# Nanobody design against holo-[acyl-carrier-protein] synthase

Target, holo-[acyl-carrier-protein] synthase: MLGLGHDVVDVPAFAKQLNEPGTRMRNLFSMREIWQTAQRSQLKHDDEAVHLAARWAGKEAFLKAWCAAISRHAKDGAEVAYPYTLDNFPWVRIEILDDSHGVPRVILSSEVQRKVQQSLGLPLDPVCQSYDISISISHDGPIASAVVMLEI

Starting nanobody (both chains numbered sequentially): QVQLQESGGGLVQAGGSLRLSCTASGRTSSILYMGWFRQAPGKDREFVAAINVENGDTDNAGSVKGRFTISRDNAKNTVYLQMNSLKPEDTAVYYCAALASSSSSSSDLKTYWGQGTQVTVSS

This is the structural model for those sequences.
């Protein structure tokens, strides 16, 4: 296991912020993430905010899993640099999307995938991905929760 | 509330090009995104491309990146999908879609669909 991350999101608080005039919260998500969550909300007759909060928990959990992996790699005597700061982290390029069976997956842009591989000293072979990303998301009442694991 | 009219589908040989168009009418000021989805026989409907109508940002599915281009004529509420280097696996019914606010709240978004237009790419 390279790294594990967990995040919880207060759905009512997330929804309040999402609905504020001039909010930029939707800019954290790709257009296809926004579109998929809107379709889910329409199908289930619930608030878009629930589904976006779940995806946000997933993105935060991914960041935590990646940071944990970098820290573990450095403790093994490797020298690594953090590829991003919080101010420039590419949230839009870490997509949380459901497959056709409703199972969430973490989808990275090719640039982010390279940064993960570089930061962890993994092979840069685009044909053979040398690590896996697992995600699990739950929502109950006012809480959305996500767990992300990076592993070989 | 939002109505979509598609055109431009048809039969084309592999390597060829087509341009789809879609014009929105009705409550067009409520539209956030316009885009294209497709559904091949026996498969689920899948995202192809989208454009943010406010700022012009675009997004494409990986399978069509570099071959398909979405664009918008702001004056006519019309989006286009330019499809180049077509392959037999691009054969599908293509649906225009609009993501729009269904109320004054930006969190109440609804997808409106066109009727679909058939694109067939022969080998």
């Amino acid at each position: 296991m390279l790294g594990l991350g967990h995040d919880v999101v207060d759905v009512p608080a997330f929804a309040k912020q999402l609905n504020e005039p001039g909010t930029r919260m939707r800019n954290l998500f790709s257009m296809r993430e926004i579109w998929q969550t809107a379709q889910r909300s329409q199908l289930k007759h619930d608030d878009e905010a629930v589904h976006l909060a779940a995806r946000w928990a997933g993105k935060e959990a991914f960041l935590k899993a990646w940071c944990a992996a970098i820290s573990r790699h450095a403790k093994d005597g490797a020298e690594v640099a953090y590829p991003y700061t919080l101010d420039n982290f590419p949230w839009v390029r870490i997509e949380i999307l459901d497959d056709s069976h409703g199972v969430p997956r973490v989808i990275l842009s090719s640039e982010v995938q390279r940064k993960v591989q570089q930061s962890l000293g993994l092979p840069l072979d685009p044909v053979c991905q040398s690590y896996d990303i697992s995600i699990s998301i739950s929502h109950d009442g006012p809480i959305a929760s996500a767990v992300v694991m990076l592993e070989i | 509330q939002v109505q979509l009219q598609e055109s431009g589908g048809g039969l084309v040989q592999a390597g060829g090009s087509l341009r789809l168009s879609c014009t929105a009418s009705g409550r067009t000021s409520s539209i956030l995104y316009m885009g294209w989805f497709r559904q091949a026989p026996g498969k689920d409907r899948e995202f192809v491309a989208a454009i943010n109508v406010e700022n012009g940002d675009t997004d494409n599915a990986g399978s069509v990146k570099g071959r398909f281009t979405i664009s918008r004529d702001n004056a006519k509420n019309t989006v286009y999908l330019q499809m180049n280097s077509l392959k037999p696996e691009d054969t599908a019914v293509y649906y225009c879609a609009a993501l729009a606010s269904s109320s004054s709240s930006s969190s109440d978004l609804k997808t409106y669909w066109g009727q679909g237009t058939q694109v067939t790419v022969s080998s």

All structures and binding effects described here are computed rather than measured.

## 1. Y33N and G35A

This step makes two CDR1 changes: the binder's Tyr33 rests against target Met31, Ile34 and Trp35, and its Gly35 grazes Trp35. Where Y33N and G35A are made, predicted affinity falls sharply, and the starting design remains the current lead.

Asn33 and Ala35 both pack against Trp35, but position 33 loses Met31 and Ile34. Removing the ring is the likely cost, although the changes are not separated.

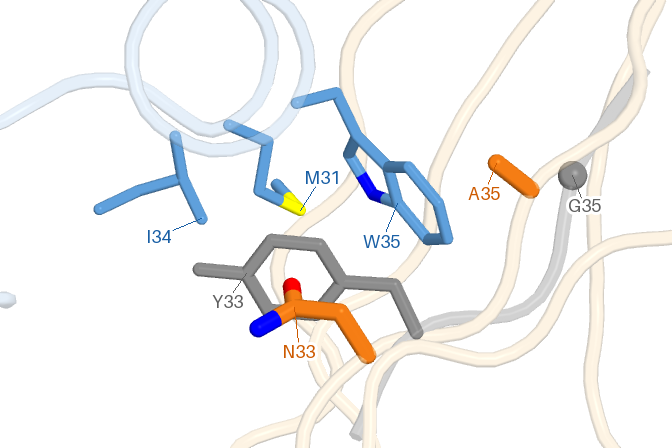
Y33N and G35A beside target Met31, Ile34 and Trp35, with old side chains gray, new ones orange and target residues blue. Only one of the repeated predictions is pictured each time, with dashes for its possible hydrogen bonds; only those that persist from model to model count as bonds in the text.

## 2. S105G and S107N

In the binder's CDR3, Ser105 has no lasting target contact, while Ser107 hydrogen-bonds to target Asn19. The S105G and S107N pair is evaluated, and the result is predicted to bind about as tightly as the current lead, which stays.

Asn107 keeps the Asn19 bond, and Gly105 makes no stable contact either, which may explain the small effect.

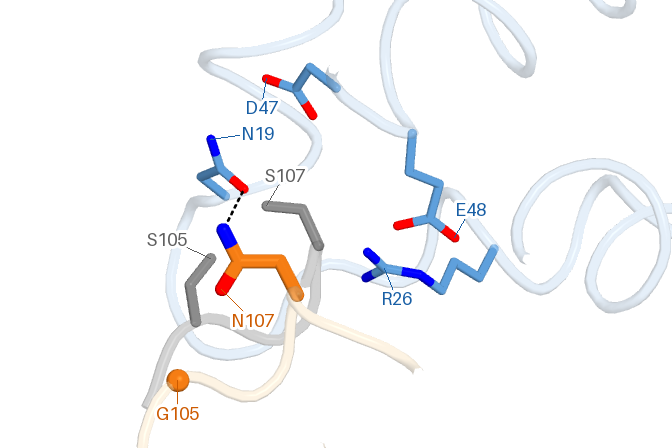
S105G and S107N with target Asn19, Arg26, Asp47 and Glu48.

## 3. S107G

S107G removes the binder hydroxyl at the position that bonds to target Asn19. The computed verdict is roughly neutral for binding, and the change is not kept.

Gly107 loses that bond and only brushes target Arg26 and Glu48. The bond seems to add little, as is common when water can replace a polar partner.

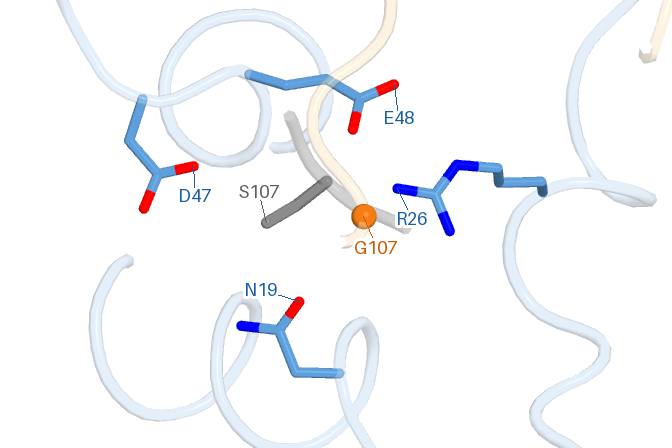
S107G with target Asn19, Arg26, Asp47 and Glu48.

## 4. Y33W and T111E

Binder Tyr33 covers target Met31, Ile34 and Trp35, and Thr111 in CDR3 hydrogen-bonds to Trp35. Binding-wise, the variant with Y33W and T111E is predicted to be severely impaired, and it is dropped.

The variant cannot be placed reliably on the target, so its contacts offer no explanation. Tryptophan may be too bulky here, but this step does not isolate it.

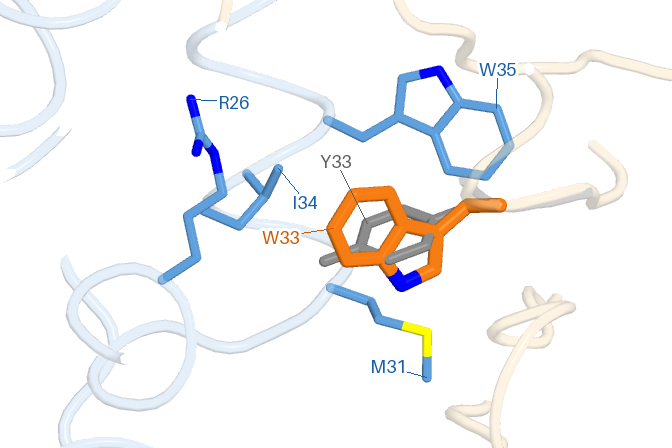
Y33W laid onto the earlier design's pose, with target Arg26, Met31, Ile34 and Trp35.

## 5. Y33H and D59T

Y33H alters the same binder ring, while D59T replaces a CDR2 aspartate that lies against target Met31, near the like-charged target Glu95. Of the two, the current lead and this variant, the better predicted binder is the current lead, by far.

No dependable binding geometry emerges. A smaller, more polar ring may suit the hydrophobic patch poorly, or Asp59 may matter despite the nearby negative charge.

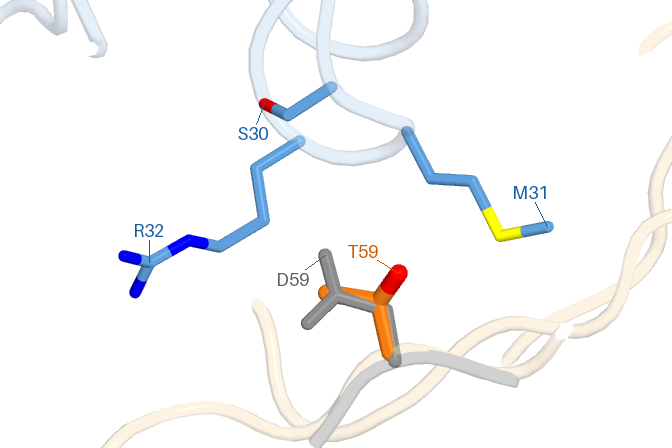
D59T with target Ser30, Met31 and Arg32.

## 6. D57W and S107G

Binder Asp57 in CDR2 lightly contacts target Met31, and binder Ser107 bonds to target Asn19. The variant assessed carries D57W and S107G, and its modelled binding is on par with that of the current lead. Neither change is kept.

Trp57 still only skims Met31, so its large surface apparently goes unused. Gly107 hydrogen-bonds through its backbone to target Asn19 and Arg26.

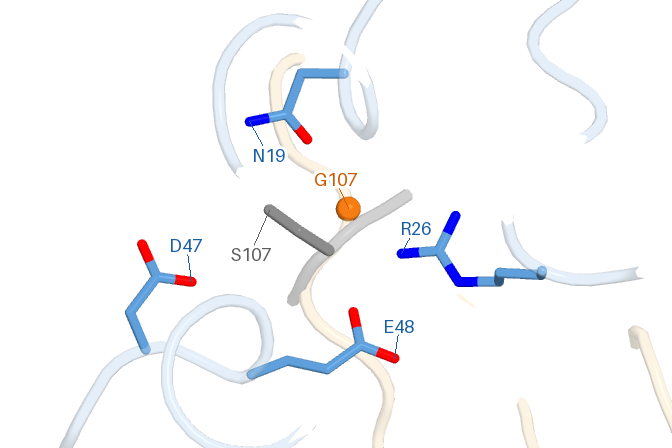
S107G near target Asn19, Arg26, Asp47 and Glu48.

## 7. N52V

Binder Asn52 in CDR2 makes glancing contact with target Met31. Where N52V is made, computed affinity drops steeply, so Asn52 stays.

Val52 and binder Ala50 now both pack against Met31, and these added contacts do not explain the loss. One possibility is that the asparagine supports the shape of CDR2 in a way that branched valine cannot.

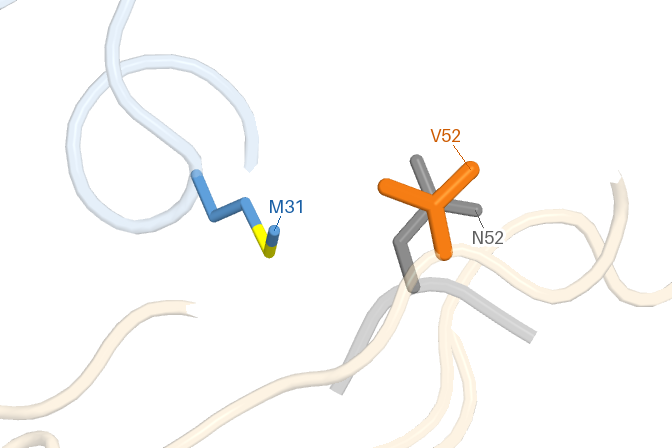
N52V with target Met31.

## 8. D57R

D57R reverses the charge of binder Asp57, which only grazes target Met31. The resulting nanobody is predicted to bind more tightly than the current lead and takes its place.

Arg57 hydrogen-bonds to the backbone of target Phe29. Binder Asp59 gains a bond to the Met31 backbone and no longer sits near target Glu95, while binder Phe47 and Ala50 add packing against target Trp35 and Met31, respectively. The long hydrogen-bond donor probably helps seat this whole region.

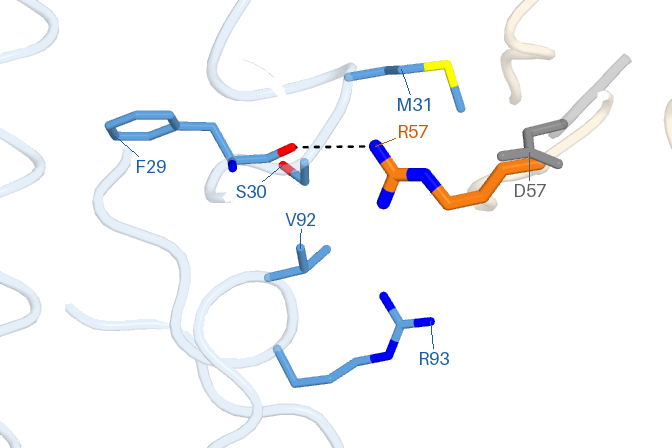
D57R with target Phe29, Ser30, Met31, Val92 and Arg93.

## 9. Y33F

Y33F removes the hydroxyl from the binder ring that covers target Met31, Ile34 and Trp35. The predicted verdict is about neutral for binding, and Tyr33 is retained.

Phe33 meets the same residues, suggesting that the ring does the work and the hydroxyl is dispensable.

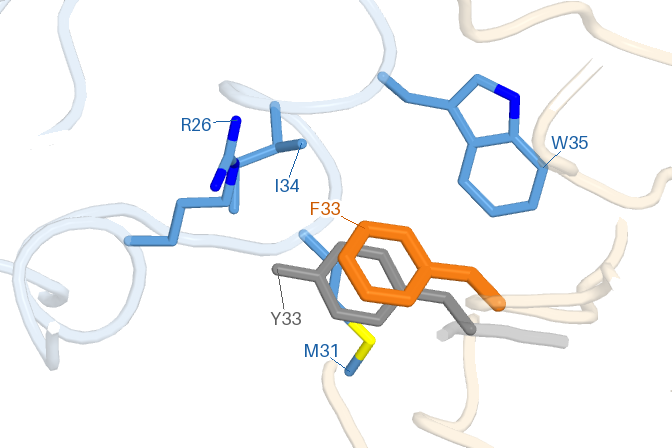
Y33F with target Arg26, Met31, Ile34 and Trp35.

## 10. R57M

Binder Arg57 bonds to the backbone of target Phe29. In computed binding, the R57M variant is impaired, so the arginine stays.

Met57 makes only slight contact with target Met31. Binder Asp59 loses its bond to the Met31 backbone and is again close to target Glu95. Together with Trp57 in step 6, this suggests that size is not enough and that arginine's charged, hydrogen-bonding tip matters.

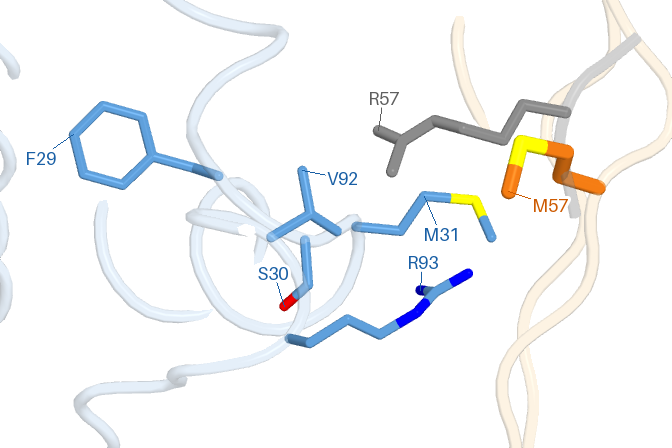
R57M with target Phe29, Ser30, Met31, Val92 and Arg93.

## 11. I51P and D59S

In the binder's CDR2, Ile51 brushes target Met31, while Asp59 packs against it and bonds to its backbone. Between the current lead and the variant with I51P and D59S, the prediction strongly favors the current lead.

The variant has no trustworthy placement on the target. Proline may distort the binder backbone, and serine may be too short to replace Asp59; either could be responsible.

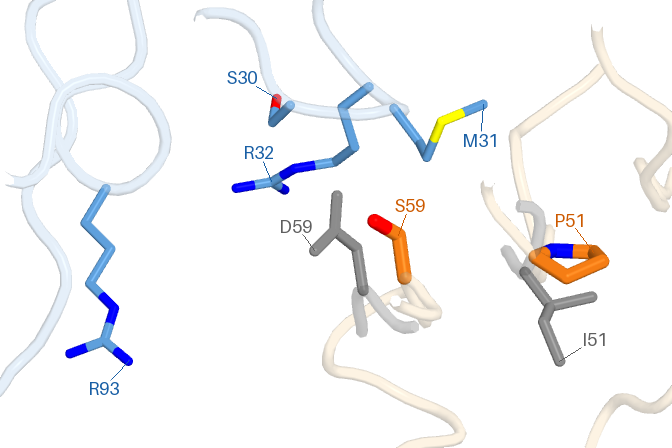
I51P and D59S with target Ser30, Met31, Arg32 and Arg93.

## 12. M34I and D108N

Binder Met34 in CDR1 hardly reaches target Trp35, and Asp108 in CDR3 has no persistent target contact. The variant assessed carries M34I and D108N, and its predicted binding is stronger than that of the current lead. Both changes are carried forward.

Asn108 hydrogen-bonds to the backbones of target Asp46 and Glu48 and packs against Glu48. Binder Leu99 gains contact with target Ile34, and binder Leu109 with target Arg26. Removing a negative charge beside an acidic stretch plausibly helps. The binder's new Ile34 stays peripheral, though its contribution cannot be excluded.

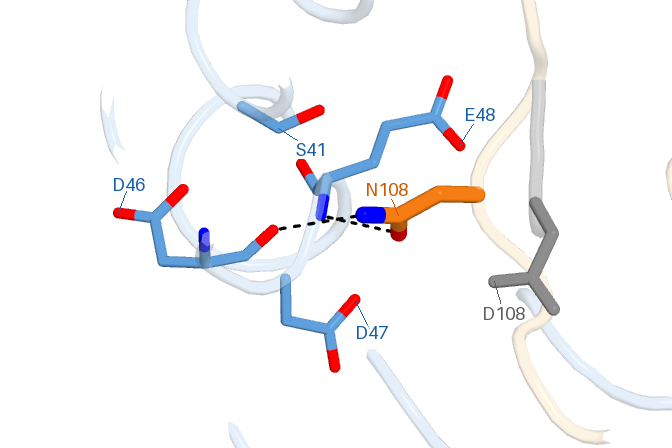
D108N with target Ser41, Asp46, Asp47 and Glu48.

## 13. I34T

The binder's Ile34 has only marginal contact with target Trp35. Where I34T is made, predicted affinity is essentially preserved, and the current lead stands.

Thr34 is just as marginal, which probably explains why a smaller, more polar residue is tolerated.

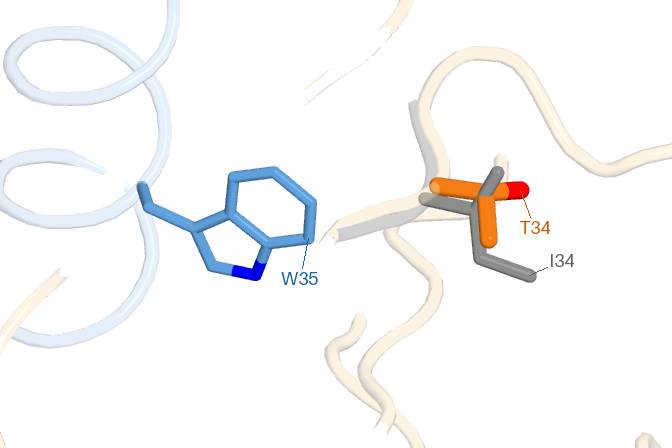
Binder change I34T with target Trp35.

## 14. L109H and T111E

In CDR3, binder Leu109 lies against target Arg26 and bonds through its backbone to target Gln42. Binder Thr111 packs against and bonds to target Trp35. With L109H and T111E under evaluation, the result is a tighter predicted binder, which becomes the current lead.

His109 packs against target Glu48 and hydrogen-bonds to it through both backbone and side chain. Glu111 bonds to target Trp35 and Gln39, and binder Asn108 adds a bond to target Ser41. This wider polar network likely underlies the gain, though neither change is tested alone. Glu111 being acceptable here also points toward Trp33 as the problem in step 4.

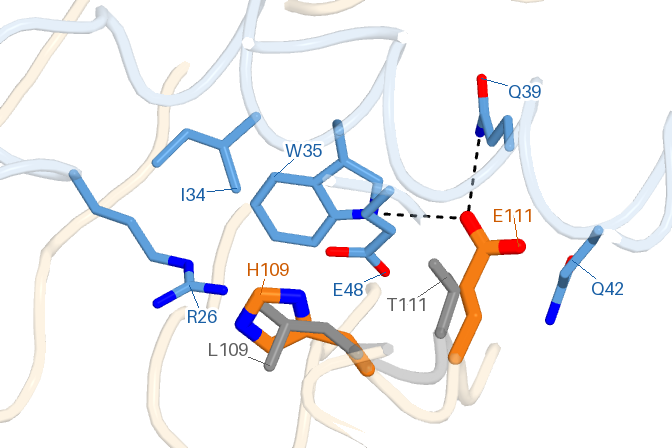
L109H and T111E with target Arg26, Ile34, Trp35, Gln39, Gln42 and Glu48.

## 15. Y33L and S107G

Y33L replaces the binder ring lying on target Met31, Ile34 and Trp35, and S107G replaces the serine bonded to target Asn19. The computed verdict is destabilizing for binding, and both changes are dropped.

Leu33 reaches the same residues as the tyrosine, while Gly107 only skirts target Asn19, Arg26 and Glu48. Since S107G alone is about neutral in the starting design, leucine is the likelier cause, perhaps fitting the patch less closely than a flat ring.

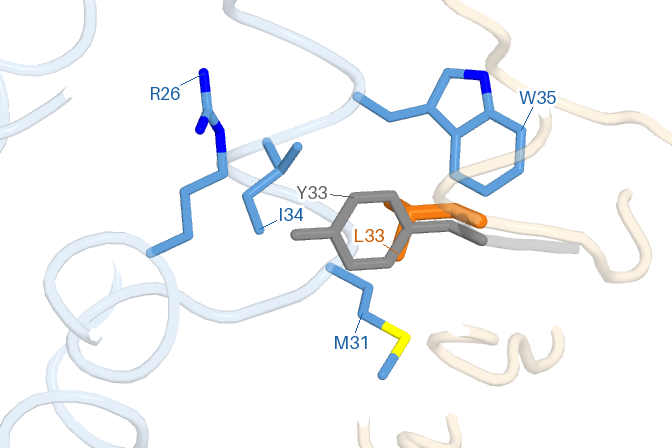
Y33L with target Arg26, Met31, Ile34 and Trp35.

## 16. I34T

I34T is tried again, now alongside His109 and Glu111, with the binder's Ile34 still just grazing target Trp35. Binding-wise, the variant is predicted to be about unchanged, and it is not kept.

Thr34 keeps the faint contact. Binder Leu99 loses its packing against target Ile34, apparently at little cost.

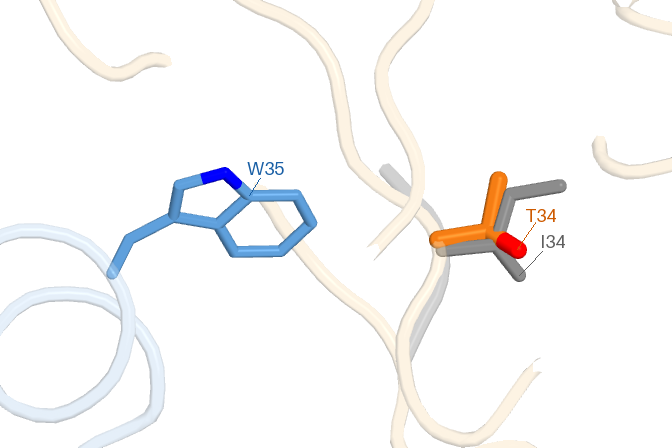
Binder change I34T beside target Trp35.

## Final design and what the target wants

The best design comes from step 14 and carries M34I, D57R, D108N, L109H and T111E. It is predicted to bind far better than the starting nanobody, with a confidently modelled interface.

Final sequence: QVQLQESGGGLVQAGGSLRLSCTASGRTSSILYIGWFRQAPGKDREFVAAINVENGRTDNAGSVKGRFTISRDNAKNTVYLQMNSLKPEDTAVYYCAALASSSSSSSNHKEYWGQGTQVTVSS

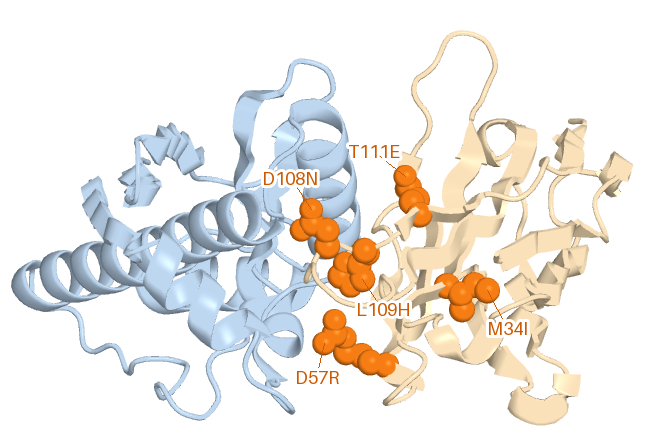
The final complex, with the target pale blue, the binder pale orange and side chains that differ from the start as orange spheres.

The predictions favor hydrophobic cover for target Met31, Ile34 and Trp35, supplied by binder Tyr33, Phe37, Ala50, Ala97 and Leu99. Position 33 does best with tyrosine or phenylalanine. Variants with asparagine, histidine, tryptophan or leucine there all fare worse, though each carries a second change.

Around that patch, the predictions favor well-placed polar groups. In CDR2, Arg57 reaches the backbone of target Asn27 and Phe29, Asn52 rests against Met31, and Asp59 bonds to the Met31 backbone and forms a salt bridge with target Arg93. In CDR3, the favored combination is neutral Asn108 and hydrogen-bonding His109 facing the acidic target stretch from Asp46 to Glu48, with Glu111 accepting bonds from target Trp35 and Gln39.

Binder positions 34, 105 and 107 appear tolerant of the residues tried. The predictions argue against valine at 52, giving up arginine at 57, and pairing proline at 51 with serine at 59. Extra hydrophobic contact alone does not ensure better predicted binding.